Scientist: What is the target, and where does the binder sit on it?

Colleague: It is a protein from Oscillospiraceae containing a sporulation initiation factor Spo0A C-terminal domain. The binder, a 69-residue minibinder, lays two helices across a target loop and the helices beside it. All structures and outcomes here are computed rather than measured, with each effect judged by comparing predicted interfaces.

Scientist: The target sequence is: MEIQIILRRLGVCTTYKGYKALVLAITLALEDENRLNSITREIYNEVAHQLDSTPSAIEKNLRTVVQRAWRMNPKDLEKMAGYKLEYMPSVSEFLDILFNYIQRSRLHRKK

The starting binder is: GFEDLTKEQRAELFEALITLLKTYTKEYEYLQAEIAKGKNVKETKAMQDGVYAKMDVAQRMVLELKRLQ

This is the structural model for those sequences.
Amino acid sequence: MEIQIILRRLGVCTTYKGYKALVLAITLALEDENRLNSITREIYNEVAHQLDSTPSAIEKNLRTVVQRAWRMNPKDLEKMAGYKLEYMPSVSEFLDILFNYIQRSRLHRKK
Amino acid sequence: GFEDLTKEQRAELFEALITLLKTYTKEYEYLQAEIAKGKNVKETKAMQDGVYAKMDVAQRMVLELKRLQ
């Protein structure tokens, strides 16, 4: 729900191949922060398992989502990151940006 | 590790990595446009995968340097 709103703001629609994979990857990262910070490979493996795919295919689908977000809404992505983005982020950095943005939003509302 | 570098050395490495990432981003975007044209798609995707691998490594180094700041 919250993730879907963020992706819509970045120009990523539900029909993108990597949409389901991205939602799942962020959900897994929110369940265990160490998965995001330590091993992006572990997230790809688990998403591939749940979606009956391969880690390589998941990574490539996620690259497409990241590229679209970067091309369509780079200023919004930069605002979410909280730092200047002079380059297209990798999937790892993109997940970190979204994870931290969601966590900051939750802490702000709780206070 | 990066902890063994001086503050000045880490700053120099950081700026070099940002410059590389800008260059790799332009290459990635160029290759994506070539893929969209449909010419030599298999070879062009392989080249793009190579560029992305370098971007991923460089980005991880940037994130580590930020952590030490």

In the first trial, is the binder replacement Q32→N harmful or helpful to the complex?

Colleague: Neither; it is predicted to be roughly neutral. Q32, on the binder's first helix, rests against target Q67. Asparagine keeps the amide on a shorter side chain, but its placement is uncertain, so the contacts cannot explain the tie. The starting binder remains the best design so far.

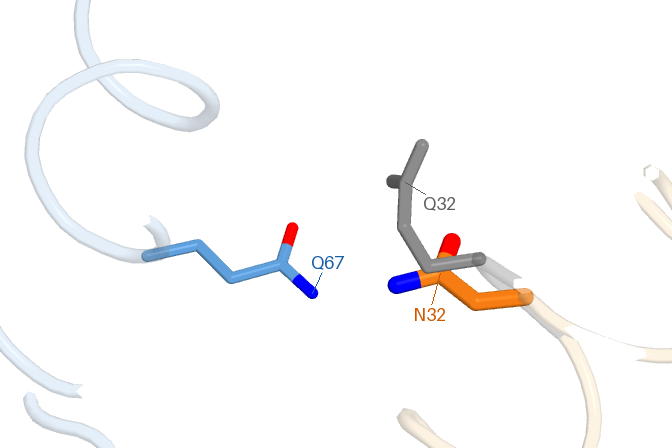
Q32→N beside target Q67, with the old side chain in gray, the new one in orange and target residues in blue. In every panel, a dashed line is a polar contact in that particular model; the text goes by what most predictions agree on, which may be fewer bonds.

Scientist: Does L21→F improve the binder's affinity?

Colleague: No, predicted affinity drops. L21, also on the first helix, lies against Y87 in the target loop. The variant has no reliable modelled arrangement, but a rigid ring may be too bulky where leucine fits. L21 stays.

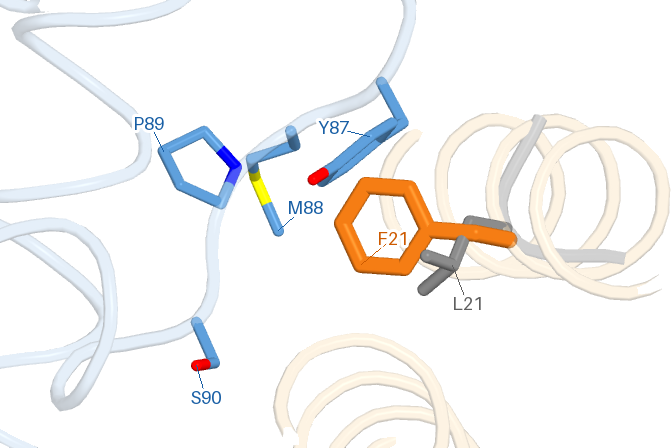
L21→F laid onto the earlier design's pose, with target Y87, M88, P89 and S90.

Scientist: Would ordering K66→R give me a better binder than I have now?

Colleague: Yes, a far better one by prediction. On the second helix, K66 only grazes target Y83 and E93, whereas arginine lies against Y83 and hydrogen-bonds to Y87. Its flat guanidinium group probably suits these tyrosines by offering both a broad surface and hydrogen-bond donors. Elsewhere, binder T25 trades contact with target Y87 for W70, and binder E29 loses its hydrogen bond to W70. R66 is carried forward.

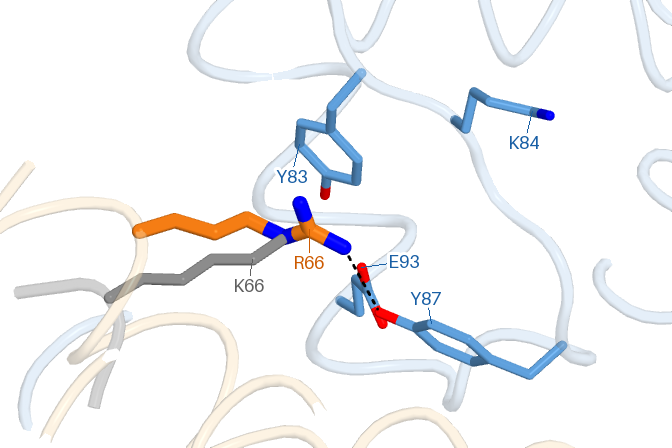
K66→R with target Y83, K84, Y87 and E93.

Scientist: Any binding penalty from Q59→F?

Colleague: Yes, a large predicted penalty. Q59, on the second helix, hydrogen-bonds to target S90 and nestles against S90 and E93. Where phenylalanine would settle is unclear, but its ring cannot make that bond and may crowd this polar spot. Q59 stays.

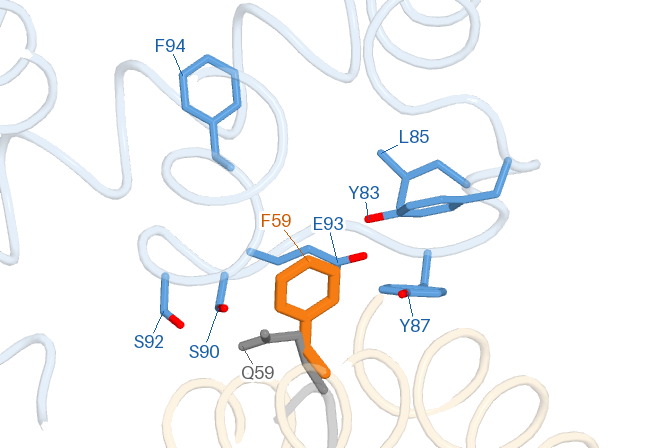
Q59→F laid onto the earlier design's pose, among target residues including Y87, S90 and E93.

Scientist: Does Y52→Q make the association less stable?

Colleague: Yes, the modelled association becomes far less stable. Y52, on the second helix, touches target R63, M88 and S90 and hydrogen-bonds to the backbone of V91. The variant cannot be placed with confidence. Glutamine can form hydrogen bonds, but probably lacks the reach and surface to do tyrosine's job, and Y52 is kept.

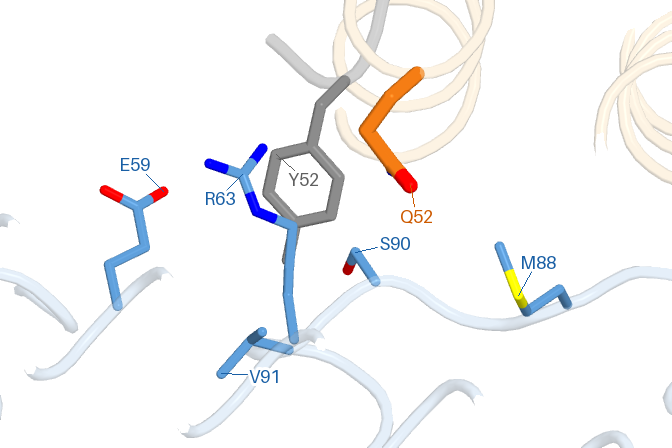
Y52→Q with target R63, M88, S90 and V91.

Scientist: Does the V62→F variant outperform the best design so far?

Colleague: No, it is predicted to underperform by a wide margin. V62, on the second helix, just brushes target Y87. The variant's geometry is unresolved, though there may simply be no room for a ring: a light contact need not mean an empty pocket. V62 stays.

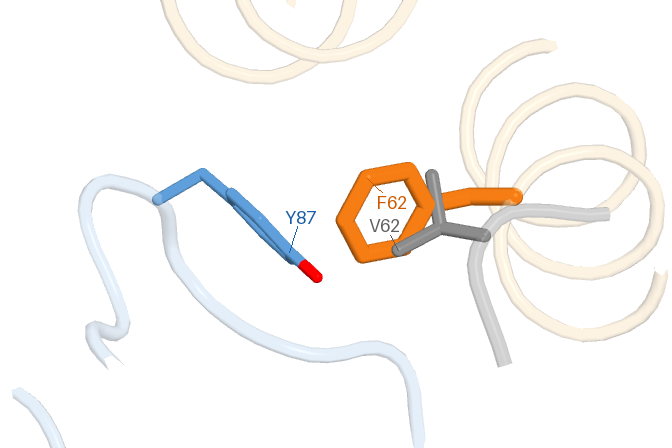
V62→F beside target Y87.

Scientist: Is D56→L harmful or helpful to the complex?

Colleague: Very harmful, in the prediction. D56, on the second helix, lightly touches target S90 and S92, while leucine skims only S90. Binder Q59 gains contact with target Y87, and binder T25 loses target W70. These modest shifts hardly explain so large a drop, though the serines may favor a polar neighbor. D56 is kept.

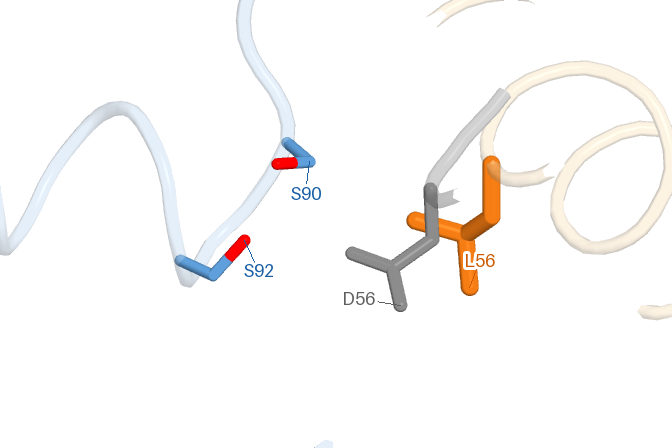
D56→L with target S90 and S92.

Scientist: Can you tell me whether Y52→H improves affinity?

Colleague: No, predicted affinity drops steeply. Histidine keeps an aromatic ring, but a shorter side chain probably cannot span target R63, M88 and S90 and still reach the V91 backbone. There is no dependable structure to confirm that. Tyrosine stays.

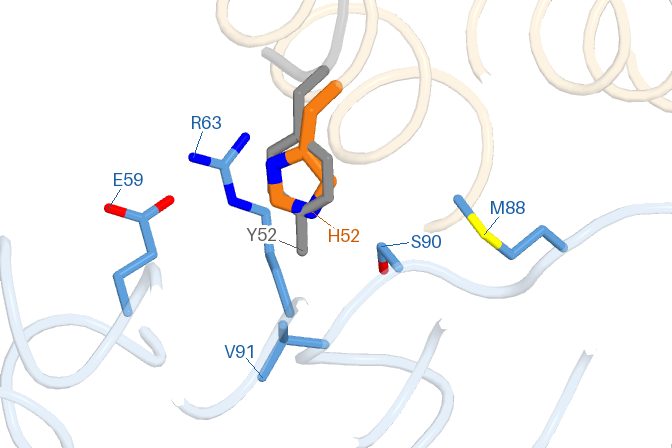
Y52→H with target R63, M88, S90 and V91.

Scientist: With R66 in the binder, would ordering L21→F give me something better?

Colleague: No, a far worse binder is expected. Leucine's contact with target Y87 again gives way to an uncertain arrangement. The gain from R66 does not appear to make the ring any easier to accommodate, so L21 remains.

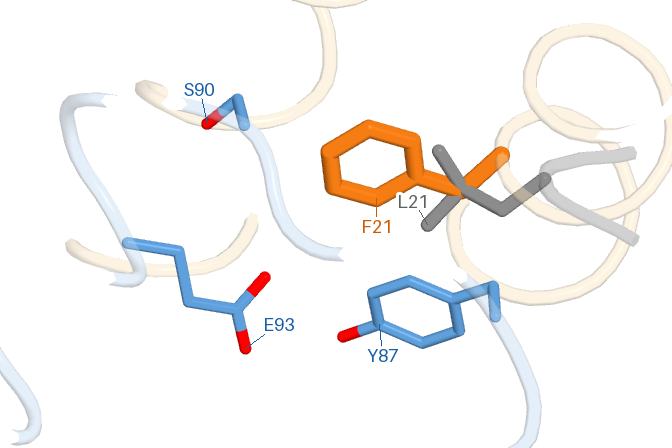
L21→F with target Y87, S90 and E93.

Scientist: Any binding penalty from R10→Q?

Colleague: None predicted, and no bonus either. Neither residue at this first-helix position makes lasting contact with the target, which probably explains why losing the charge matters little. The replacement is not carried forward.

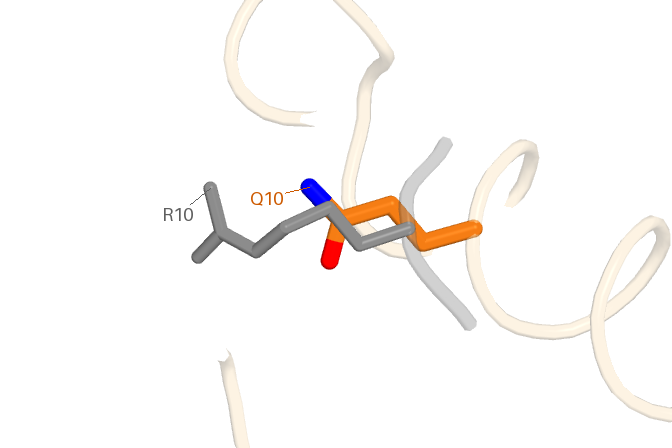
R10→Q, with no target residue close enough to be drawn.

Scientist: Does M55→V make the association less stable?

Colleague: Yes, far less stable, as computed. M55, on the second helix, leans on target M88. The variant's position is doubtful, but short, branched valine probably cannot reach as flexible methionine does, and it is less suited to a helix. M55 stays.

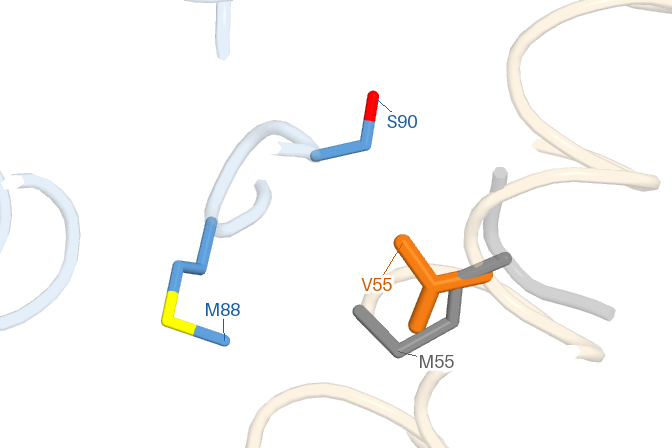
M55→V with target M88 and S90.

Scientist: Is it correct to say that R66→M outperforms the best design so far?

Colleague: No, it falls far behind in predicted binding. Arginine meets target Y83 and hydrogen-bonds to Y87, while the variant yields no trustworthy arrangement. Methionine is long but lacks the charge and hydrogen-bond donors. Since lysine also does much worse than arginine, the guanidinium group seems to matter beyond length or charge alone. R66 is kept.

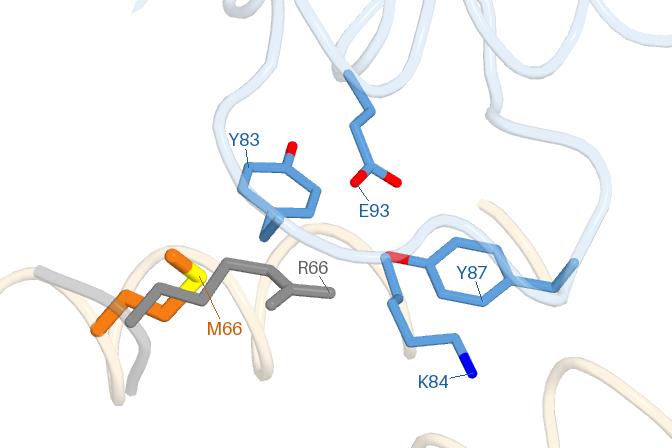
R66→M laid onto the earlier design's pose, with target Y83, K84, Y87 and E93.

Scientist: Is R67→T harmful or helpful?

Colleague: Neither; the prediction is roughly neutral. R67, near the end of the second helix, forms a salt bridge with target D96, and threonine makes no stable contact. An exposed salt bridge often adds little because water competes for both charges, which may apply here. The best design so far is unchanged.

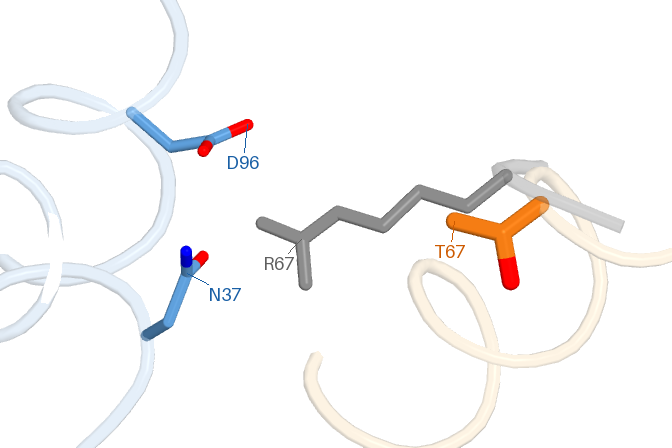
R67→T with target N37 and D96.

Scientist: Does Q59→M improve affinity?

Colleague: No, computed affinity drops sharply. Methionine is close to glutamine in size, but lacks the amide that sits by target S90 and E93 and bonds to S90. Its placement is uncertain. Taken with the phenylalanine trial, this suggests that the position needs hydrogen bonding as well as fit. Q59 remains.

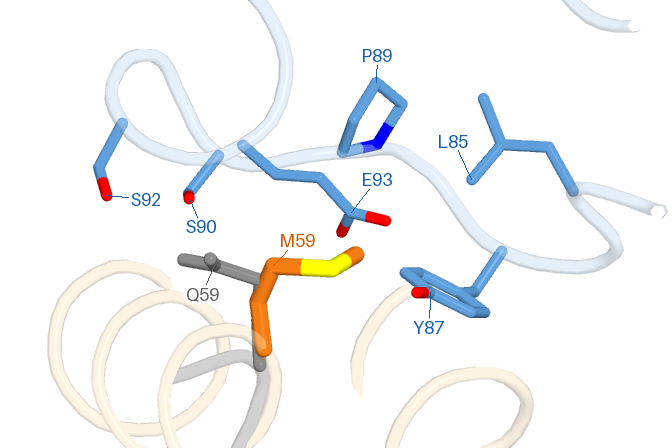
Q59→M laid onto the earlier design's pose, among target residues including S90, S92 and E93.

Scientist: Would ordering Y52→R give me a better binder?

Colleague: No, a far worse one is predicted. Arginine has length, but it gives up tyrosine's ring against target M88 and S90 and would bring positive charge near target R63. Either could hurt, though the modelled complex is too uncertain to say. Y52 stays.

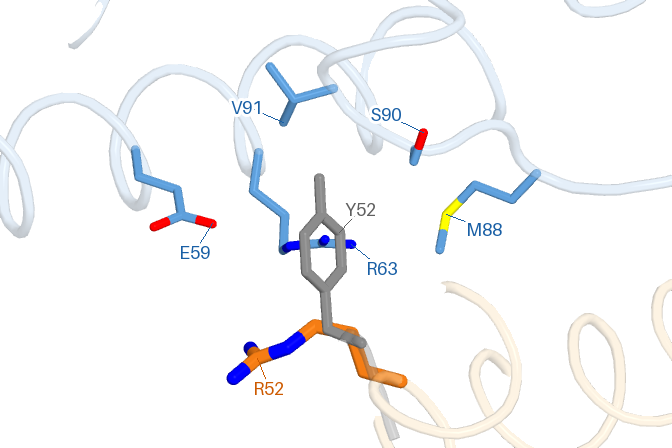
Y52→R with target E59, R63, M88, S90 and V91.

Scientist: Any binding penalty from T19→A?

Colleague: None expected, and no bonus. Neither threonine nor alanine at this first-helix position engages the target consistently, so there is apparently little to lose. T19 is retained.

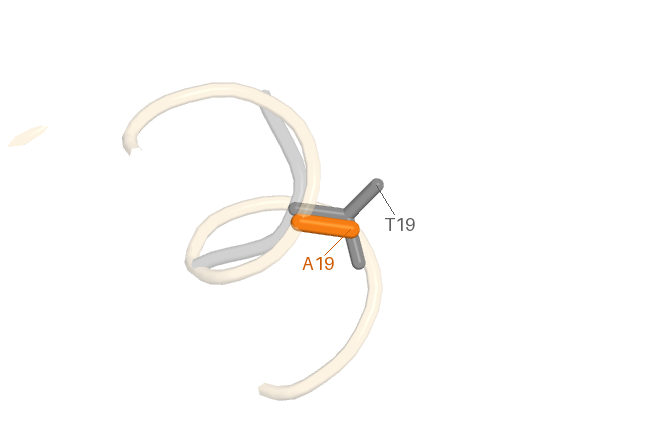
T19→A, with no target residue near enough to be shown.

Scientist: Does K45→E make the association less stable?

Colleague: No, the predicted association becomes more stable. K45, on the second helix, has no persistent target contact, whereas glutamate just reaches target K60. Binder E29 also gains a hydrogen bond to target Q67. Reversing the charge plausibly turns repulsion from K60 into attraction. E45 joins R66 in the best design so far.

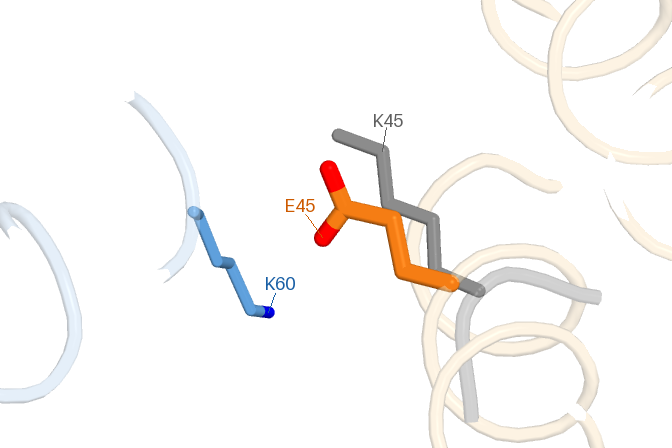
K45→E beside target K60.

Scientist: Is it correct to say that D49→S outperforms that design?

Colleague: Yes, it is predicted to outperform it. D49, one helical turn from E45, forms salt bridges with target K60 and R63. Serine exchanges them for a hydrogen bond to R63. New hydrogen bonds also link binder Y28 to target R63 and binder D56 to target S90. With E45 near K60, a second acid may be unnecessary, and a smaller residue may let its neighbors settle better. S49 is carried forward.

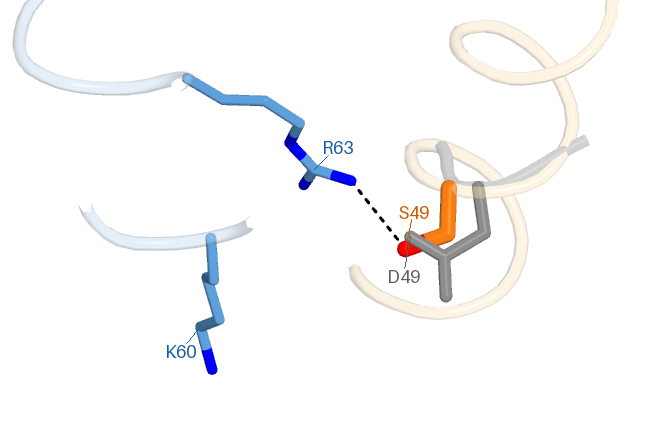
D49→S with target K60 and R63.

Scientist: Is L21→R harmful or helpful to the complex?

Colleague: Very harmful, according to the prediction. Leucine offers target Y87 a compact nonpolar surface, and the arginine variant finds no convincing placement. As phenylalanine also loses here, the spot seems to prefer a moderately sized aliphatic side chain. L21 stays.

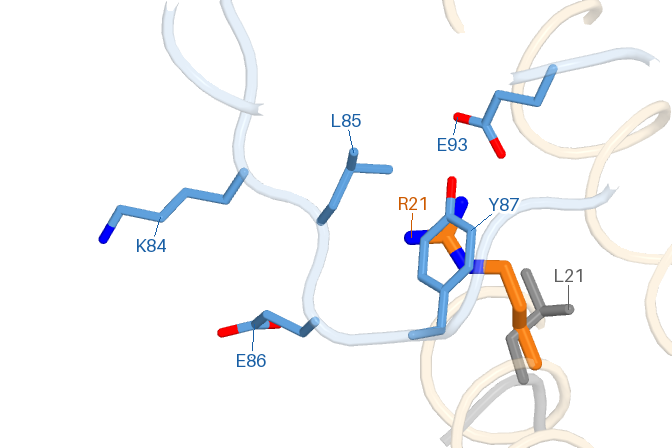
L21→R laid onto the earlier design's pose, among target residues including K84, E86 and Y87.

Scientist: Which design ranks best overall?

Colleague: The one combining K45→E, D49→S and K66→R. It is predicted to bind far better than the start, and its interface is modelled with confidence. In it, E45 forms a salt bridge with target K60, and binder L63 rests against target E93.

Its sequence is: GFEDLTKEQRAELFEALITLLKTYTKEYEYLQAEIAKGKNVKETEAMQSGVYAKMDVAQRMVLELRRLQ

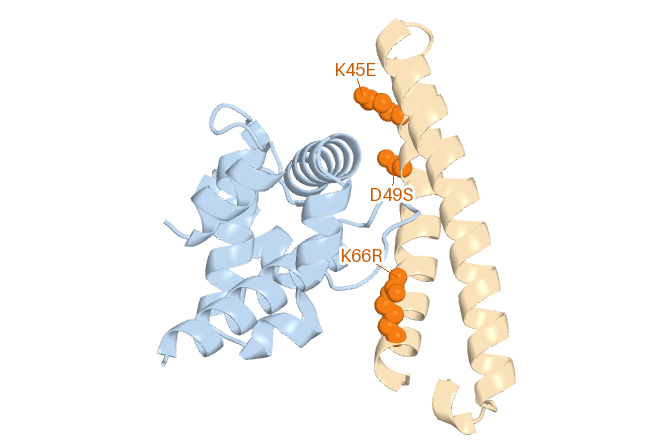
The whole final complex, with the target in pale blue, the binder in pale orange and the side chains from K45→E, D49→S and K66→R as orange spheres.

Scientist: What does this target want from a binder?

Colleague: The predictions favor a close fit around the target stretch from Y83 to E93. On the binder, that means arginine at 66 for target Y83 and Y87, leucine at 21 against Y87, and methionine at 55 against M88. Tyrosine at 52 supplies a broad ring and a bond to the target's V91 backbone, while polar Q59 and D56 bond to target S90. Binder I18, K22, T25 and Y28 also line the interface, though no trial tests them.

Near target K60 and R63, the predictions favor glutamate at binder position 45 and, with that in place, a small polar serine at 49. Binder positions 10, 19 and 67 tolerate the replacements tried. The predictions argue against bulkier residues at 21 or 62, hydrophobic ones at 56 or 59, a short branched one at 55, and giving up Y52 or R66.